# Reshaping a minibinder against UPF0235 protein C1280_30155

The binder covered a patch of β-strands and adjoining loops on UPF0235 protein C1280_30155, from Planctomycetia. This surface combined small hydrophobic side chains with arginines, neutral polar groups and accessible backbone.

Target sequence: MAAAVTAHAEGCTLAVRVQPKAKKNAVLGERASALRVSVTAPPEDGRANDAVLALLCDHFKLQRSQLALLSGQTNRNKVILVRGVTPQQLADLIPASDGDD

Starting binder, 93 residues: SNAKRERRFEREVREMLREDFPQFLDVAPQLIDIIMRGGSMEDLIALLEKNHPDASPATIQTVAIHIVFIRAQVDEEMEEEEEEEEEEEELNQ

This is the structural model for those sequences.
């Protein structure tokens, strides 16, 4: 199971590391037990959080109502609840790090 | 250094607790100490349950997850900073 994903009573949590002030919004891959994503907005902006959540919806084919920010409102390190999926289902869609074994 | 890594970890954990979970600031030193001594997420959960029996299990789990996550990110950032310093020295040669 990918280290960024942990089981939760309502589904799972996803540890997300945000790279702000990037040229585009993108899912970058897993590193150091977190899914790395890039956003164009500053990290302390509420628009950055909305961009992260929208990006996750697009990547994992989720509805916005399935996501909730559990911690890290103004922090690059965010813990996000993903409802209605199993940890394995979410982990299968996370890009492997270099040297996937 | 190890001391620098520990100070950064402590600062990040206290900031997260202050922003998202201020009710757990009373045990911040103990939470930090557990991870610095090689403790697990289960050890963090046990401490939180003992000191805050009315807190929901989901909230306690979120805090424990975030602390372990912060430790991994601090370690990664320290490694990246060391690599960048070495590259700059080579380019300045």

Nothing was tested at the bench; all structures and effects on binding were computed.

The binder's helix 4 lay across the strands, while helix 1 and the loop after it met the target between Ser71 and Thr74. Each design was built on the current lead, initially the starting binder.

## Design 1: Q73I

The binder's Gln73 rested against target Arg17 and Asn77 and hydrogen-bonded to the backbone of Ala32. Q73I made predicted binding essentially no different. Isoleucine kept only the Arg17 contact, and binder Phe69 also reached that arginine, so nonpolar packing may have offset the lost bond.

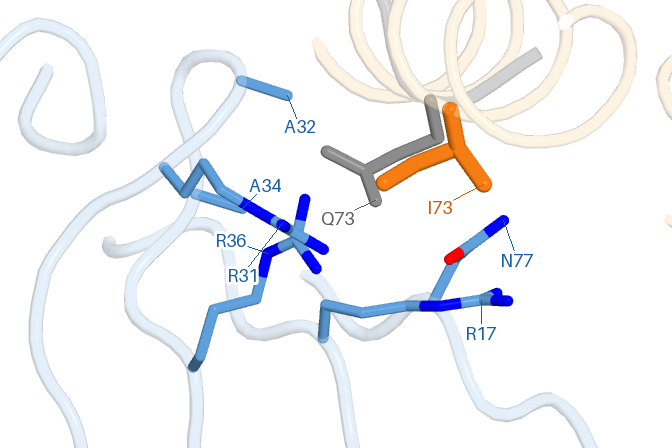
Q73I, with the old side chain gray, the new one orange, and target residues including Arg17, Ala32 and Asn77 blue. In every panel, a dashed line is a polar contact in that particular model; some don't hold up in repeat predictions, and the text doesn't count them.

## Design 2: Q73Y

Q73Y put an aromatic ring where glutamine had met target Arg17, Ala32 and Asn77. With it, the binder likely ranked below the current lead. Tyrosine hydrogen-bonded to target Arg17 and Arg76, but the Ala32 bond went and binder Phe69 lost target Lys78. The bulky ring may have disturbed its neighbour's fit.

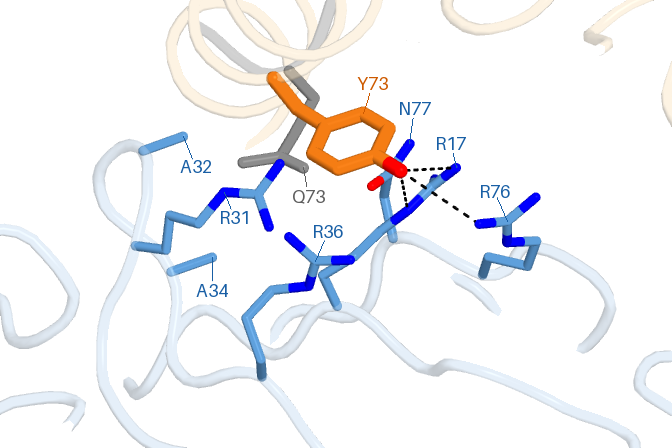
Q73Y among target Arg17, Ala32, Arg76 and Asn77.

## Design 3: E76W

Binder Glu76 lay against target Arg31 and Ala32, forming a salt bridge with the arginine. E76W was expected to leave the complex about as stable. Tryptophan covered both residues and target Arg36, perhaps making up in buried surface what it gave up in charge.

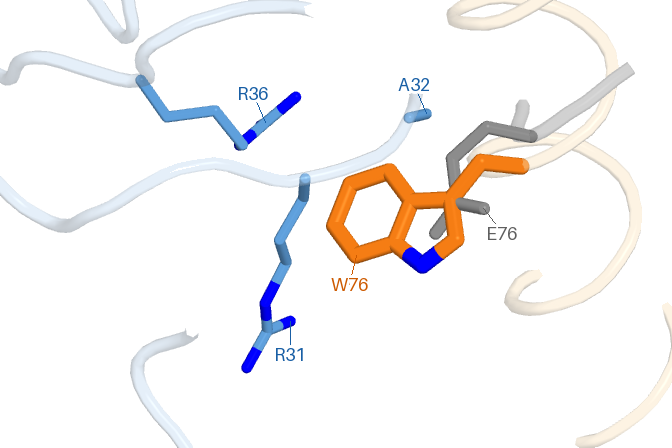
E76W beside target Arg31, Ala32 and Arg36.

## Design 4: Q73D

Q73D placed a short acid at the glutamine's site by target Arg17, Ala32 and Asn77. It made little difference to modelled binding. Aspartate lost the Ala32 bond but formed salt bridges with target Arg17 and Arg76 and a hydrogen bond to Asn77. These may only have repaid the cost of stripping water from the charges.

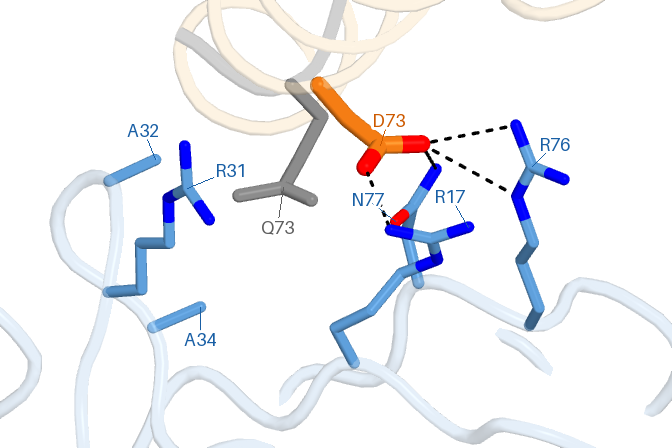
Q73D with target Arg17, Arg76 and Asn77.

## Design 5: E76A

E76A removed the carboxylate paired with target Arg31. The binder likely ranked alongside the current lead. Alanine only grazed target Arg31 and Ala32, suggesting that glutamate's single salt bridge had been worth little.

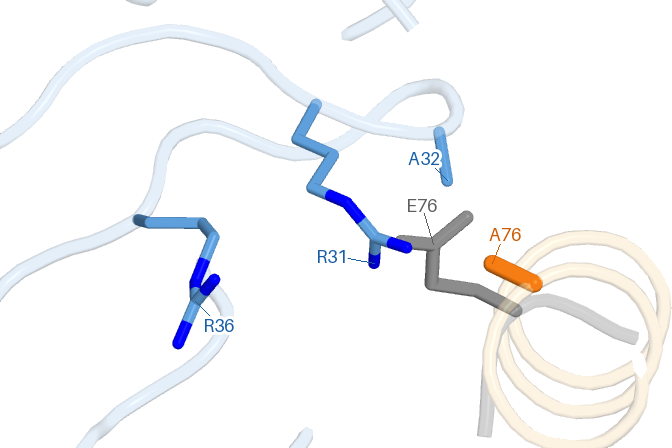
E76A opposite target Arg31, Ala32 and Arg36.

## Design 6: D20N and F21D

Binder Asp20 and Phe21 both touched target Ser71, and the aspartate hydrogen-bonded to the Gly72 backbone. Together, D20N and F21D were expected to weaken the complex. Asn20 bonded to Ser71 in place of Gly72, while Asp21 held no lasting contact. Either the missing backbone bond or the missing ring could have been responsible.

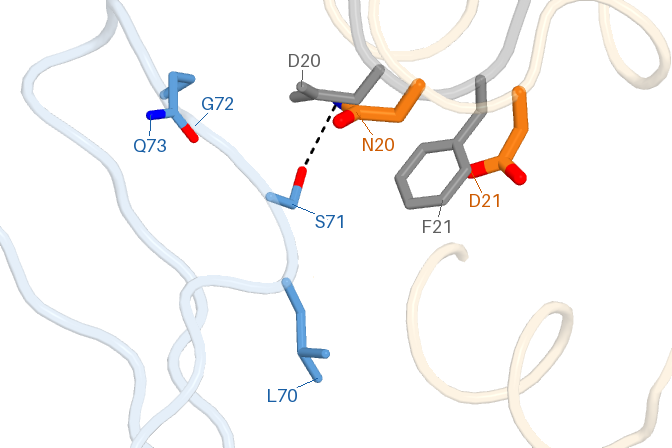
D20N and F21D near target Ser71 and Gly72.

## Design 7: E76D

E76D shortened the acid lying against target Arg31 and Ala32 by one methylene. It made predicted binding stronger, and this design became the current lead. Aspartate kept those contacts and formed salt bridges with both Arg31 and Arg36 of the target. Since glutamate, alanine and tryptophan had fared alike, the gain probably came from placing one carboxylate where two arginines could share it.

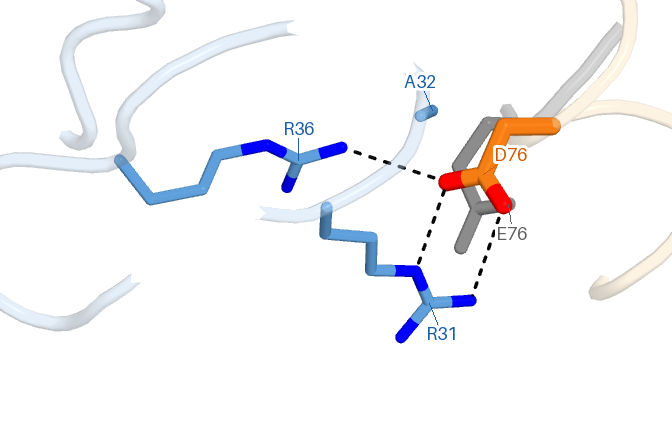
E76D with target Arg31, Ala32 and Arg36.

## Design 8: D20E and D76E

D20E lengthened the acid at target Ser71 and Gly72, and D76E the one bridging Arg31 and Arg36. With both, the binder likely fell below the current lead. Glu20 kept its predecessor's contacts, whereas Glu76 lost Arg36. Undoing the previous change plausibly explained the decline, though a cost from D20E could not be excluded.

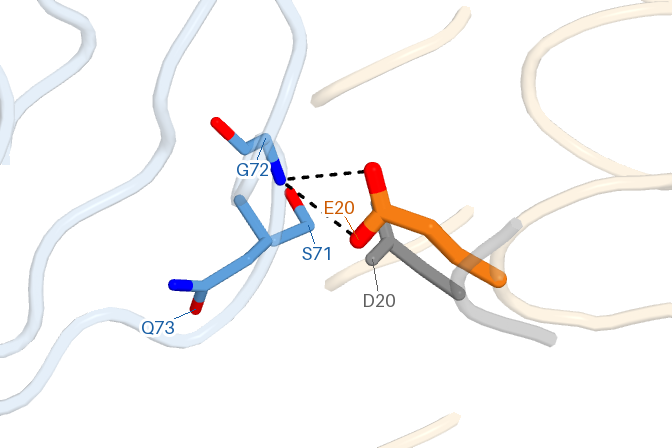
D20E beside target Ser71, Gly72 and Gln73.

## Design 9: E86G

Binder Glu86, far along helix 4, had no persistent contact with the target. E86G was expected to leave the complex much as it was. Glycine made no contact either, and any loosening of the helix was presumably too remote to matter.

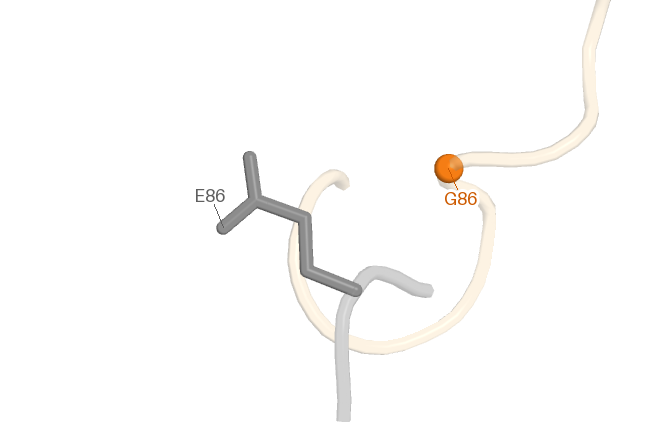
E86G, with the old binder laid onto the new pose and no target residue near enough to draw.

## Design 10: I65V and F69N

Binder Ile65 touched target Thr6 and Val79, while Phe69 sat among target Ala15, Val16, Ala34, Asn77, Lys78 and Val79. I65V with F69N made computed binding weaker. Valine retained only Val79, and asparagine only Ala15. Losing the ring's broad packing seemed the likelier cause, although neither change was tried alone.

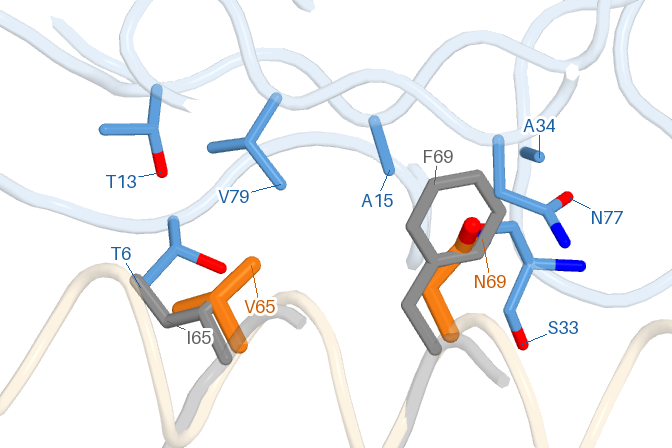
F69N and I65V over target Thr6, Ala15, Ala34 and Val79.

## Design 11: E15D and F21H

Binder Glu15 just brushed target Asn75, and Phe21 leaned on target Ser71. With E15D and F21H, the binder likely ranked above the current lead, and both were carried forward. Histidine preserved the packing on Ser71 and added a hydrogen bond, while Asp15 made no regular contact. Binder Glu12 also gained a bond to target Asn75, and binder Asp20 one to the backbone of target Gln73. A polar ring plausibly suited the serine, but the credit belonged to the pair.

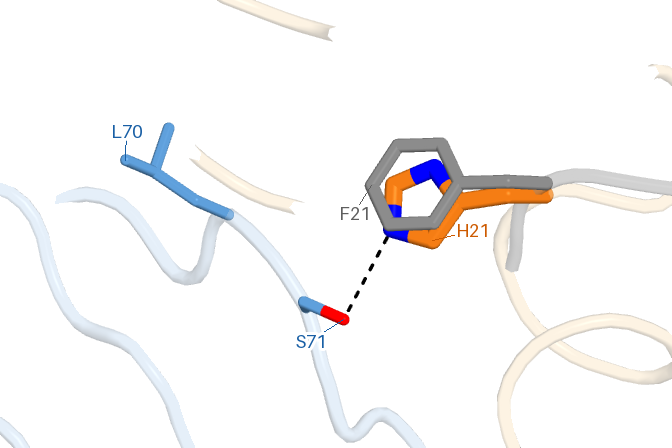
F21H next to target Leu70 and Ser71.

## Design 12: I70S

Binder Ile70 made only glancing contact with target Asn77. I70S was expected to strengthen the complex, and it joined the current lead. Serine hydrogen-bonded to Asn77. Binder Gln73 left that asparagine and gained a bond to the target's Arg31 backbone, while binder Thr62 and Ala72 picked up target Val79 and Ala32, respectively. The small polar side chain may have let the helix settle more snugly.

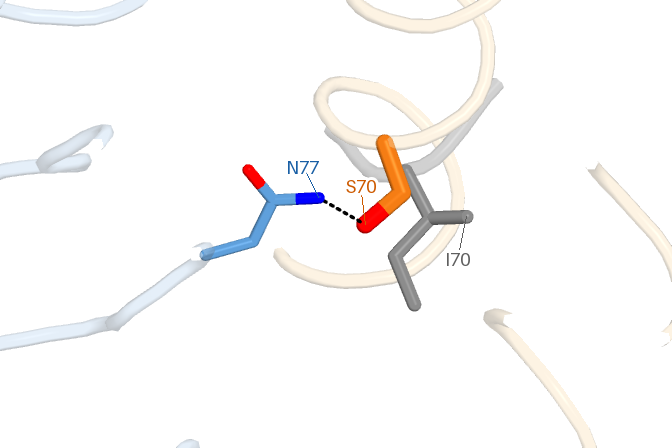
I70S beside target Asn77.

## Design 13: Q73E

Binder Gln73 now lay against target Arg17 and bonded to the backbones of both Arg31 and Ala32. Q73E made predicted binding far weaker. Glutamate formed a salt bridge with Arg17 but lost both backbone bonds, probably because it lacked the amide's hydrogen donors. Isoleucine and aspartate had been tolerated when there was only one such bond to lose, so the amide may have become more important in the revised interface.

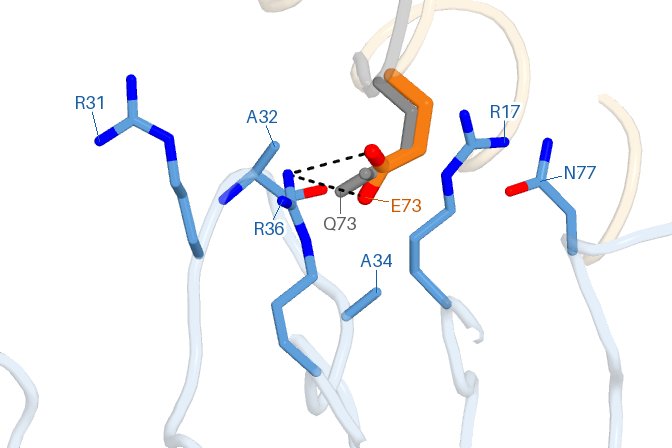
Q73E among target Arg17, Arg31 and Ala32.

## Design 14: E19N and F69N

Binder Glu19 touched target Thr74, and Phe69 covered the strands around target Ala15 and Val79. With E19N and F69N, the binder likely ranked beneath the current lead. Asn19 hydrogen-bonded to Thr74, but Asn69 scarcely reached target Ala15 and Ser33. The vacated hydrophobic patch was again the main suspect.

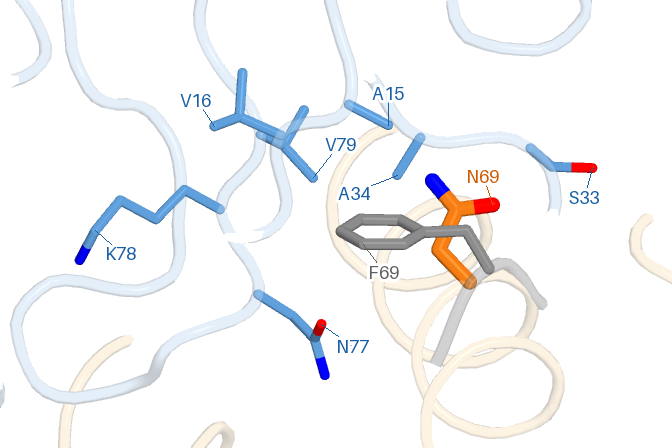
F69N over target Ala15, Ser33, Ala34 and Val79.

## Design 15: I65V and F69E

I65V trimmed the side chain on target Thr6, and F69E replaced the ring spanning the strands. The pair was expected to weaken the complex. Valine touched target Thr6 and Val79, while glutamate kept some packing and bonded to the backbones of target Val16 and Lys78. Those bonds probably could not pay for burying a charge on a largely nonpolar patch.

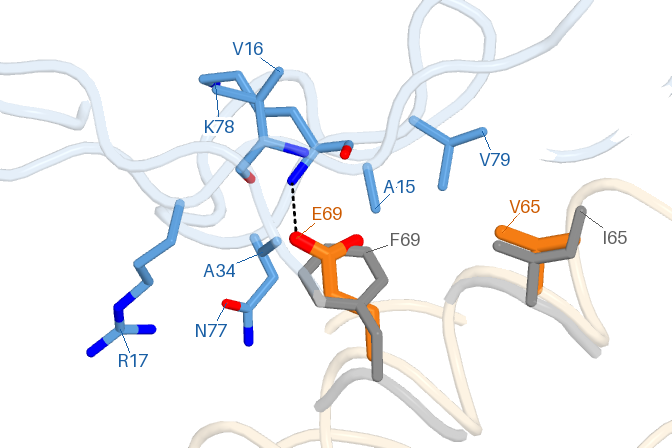
F69E and I65V with target Ala15, Val16, Lys78 and Val79.

## Design 16: M41Q and E77D

Binder Met41, in helix 3, lay outside the interface, while Glu77 formed a salt bridge with target Arg17. M41Q with E77D made no appreciable difference to modelled binding, and neither was kept. Gln41 stayed clear of the target and Asp77 preserved the bridge, suggesting that either acid could serve.

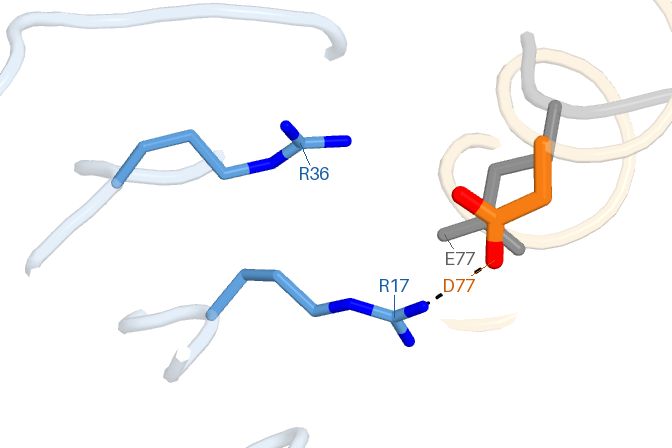
E77D near target Arg17 and Arg36.

## Design 17: F69A and A72I

F69A removed the ring from the target's strands, and A72I enlarged the residue touching target Ala32. With these changes, the binder likely ranked far below the current lead. Both new side chains contacted only Ala32, and binder Asp76 lost its bridge to target Arg36. An emptied patch, a helix displaced by isoleucine, or both could have caused the drop.

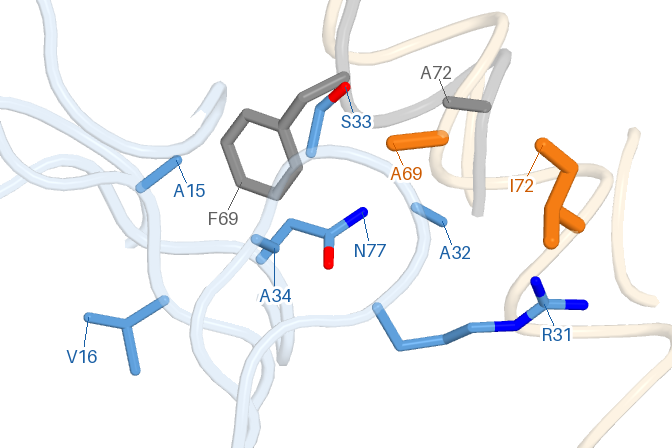
F69A and A72I with target Ala15, Val16, Ala32 and Ala34.

## Design 18: A58H and S70H

Binder Ala58 skimmed target His8, and Ser70 hydrogen-bonded to target Asn77. A58H with S70H was expected to loosen the complex. His58 lay against His8, and His70 both touched and bonded to Asn77, but binder Phe69 lost target Val79 and binder Ala72 lost target Ala32. The added bulk may have propped the helix away from the strands.

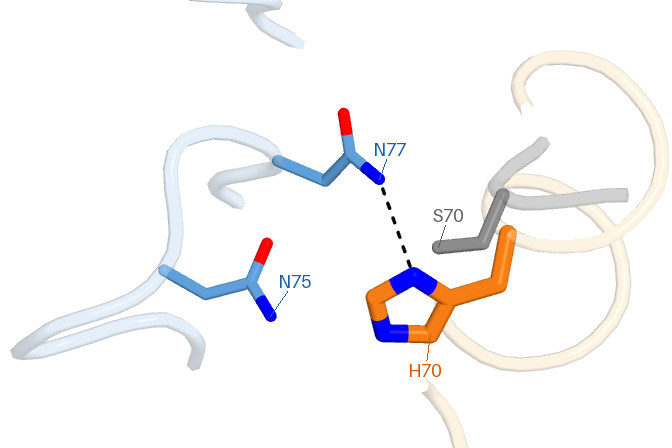
S70H beside target Asn75 and Asn77.

## Design 19: M41Q

M41Q, on its own this time, changed a methionine with no stable target contact. It left predicted binding about the same. Glutamine likewise found no partner on the target, consistent with a position outside the interface.

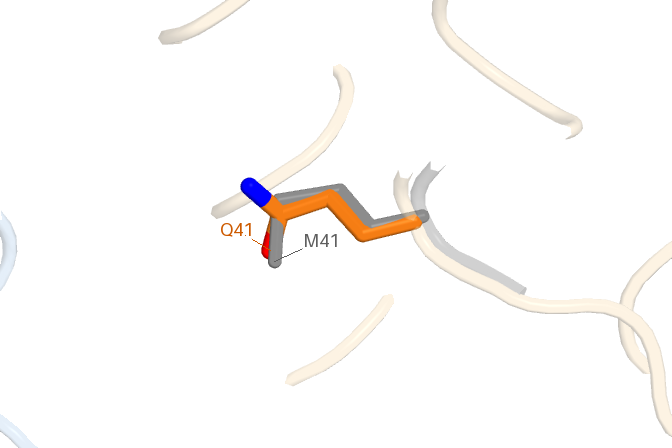
M41Q, with no target residue close enough to draw.

## The final binder and what the target favors

Design 12 was the best overall, carrying E15D, F21H, I70S and E76D. It ranked far above the starting binder in predicted binding, and its interface was modelled with confidence.

Final sequence: SNAKRERRFEREVRDMLREDHPQFLDVAPQLIDIIMRGGSMEDLIALLEKNHPDASPATIQTVAIHIVFSRAQVDDEMEEEEEEEEEEEELNQ

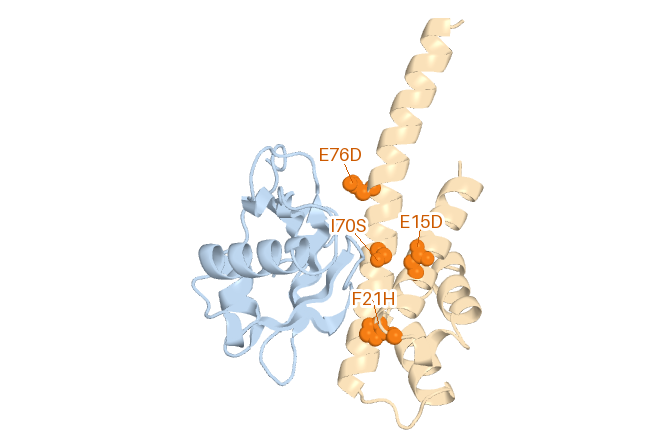
The final complex, with the target pale blue, the binder pale orange, and side chains that differ from the start as orange spheres.

The predictions favored a large hydrophobic anchor at binder position 69, where phenylalanine covered target Ala15, Val16, Ala34 and Val79. Around it they favored a small hydrogen-bonding Ser70 for target Asn77, a neutral Gln73 amide for the target's Arg31 and Ala32 backbones, and a short Asp76 shared by target Arg31 and Arg36. Either acid at position 77 could pair with target Arg17. Near target Ser71 and Gly72, the preferred combination included binder Asp20 and His21. Binder Gln61, Thr62 and His66 also made contacts but were never varied.

The changes to avoid were tyrosine or glutamate at 73 and, judging from paired changes, small or polar replacements for Phe69, extra bulk at 58 and 70, and D20N with F21D. New salt bridges alone did not ensure better predicted binding; the successful designs added polar contacts while preserving the central packing and the bonds to the target's backbone.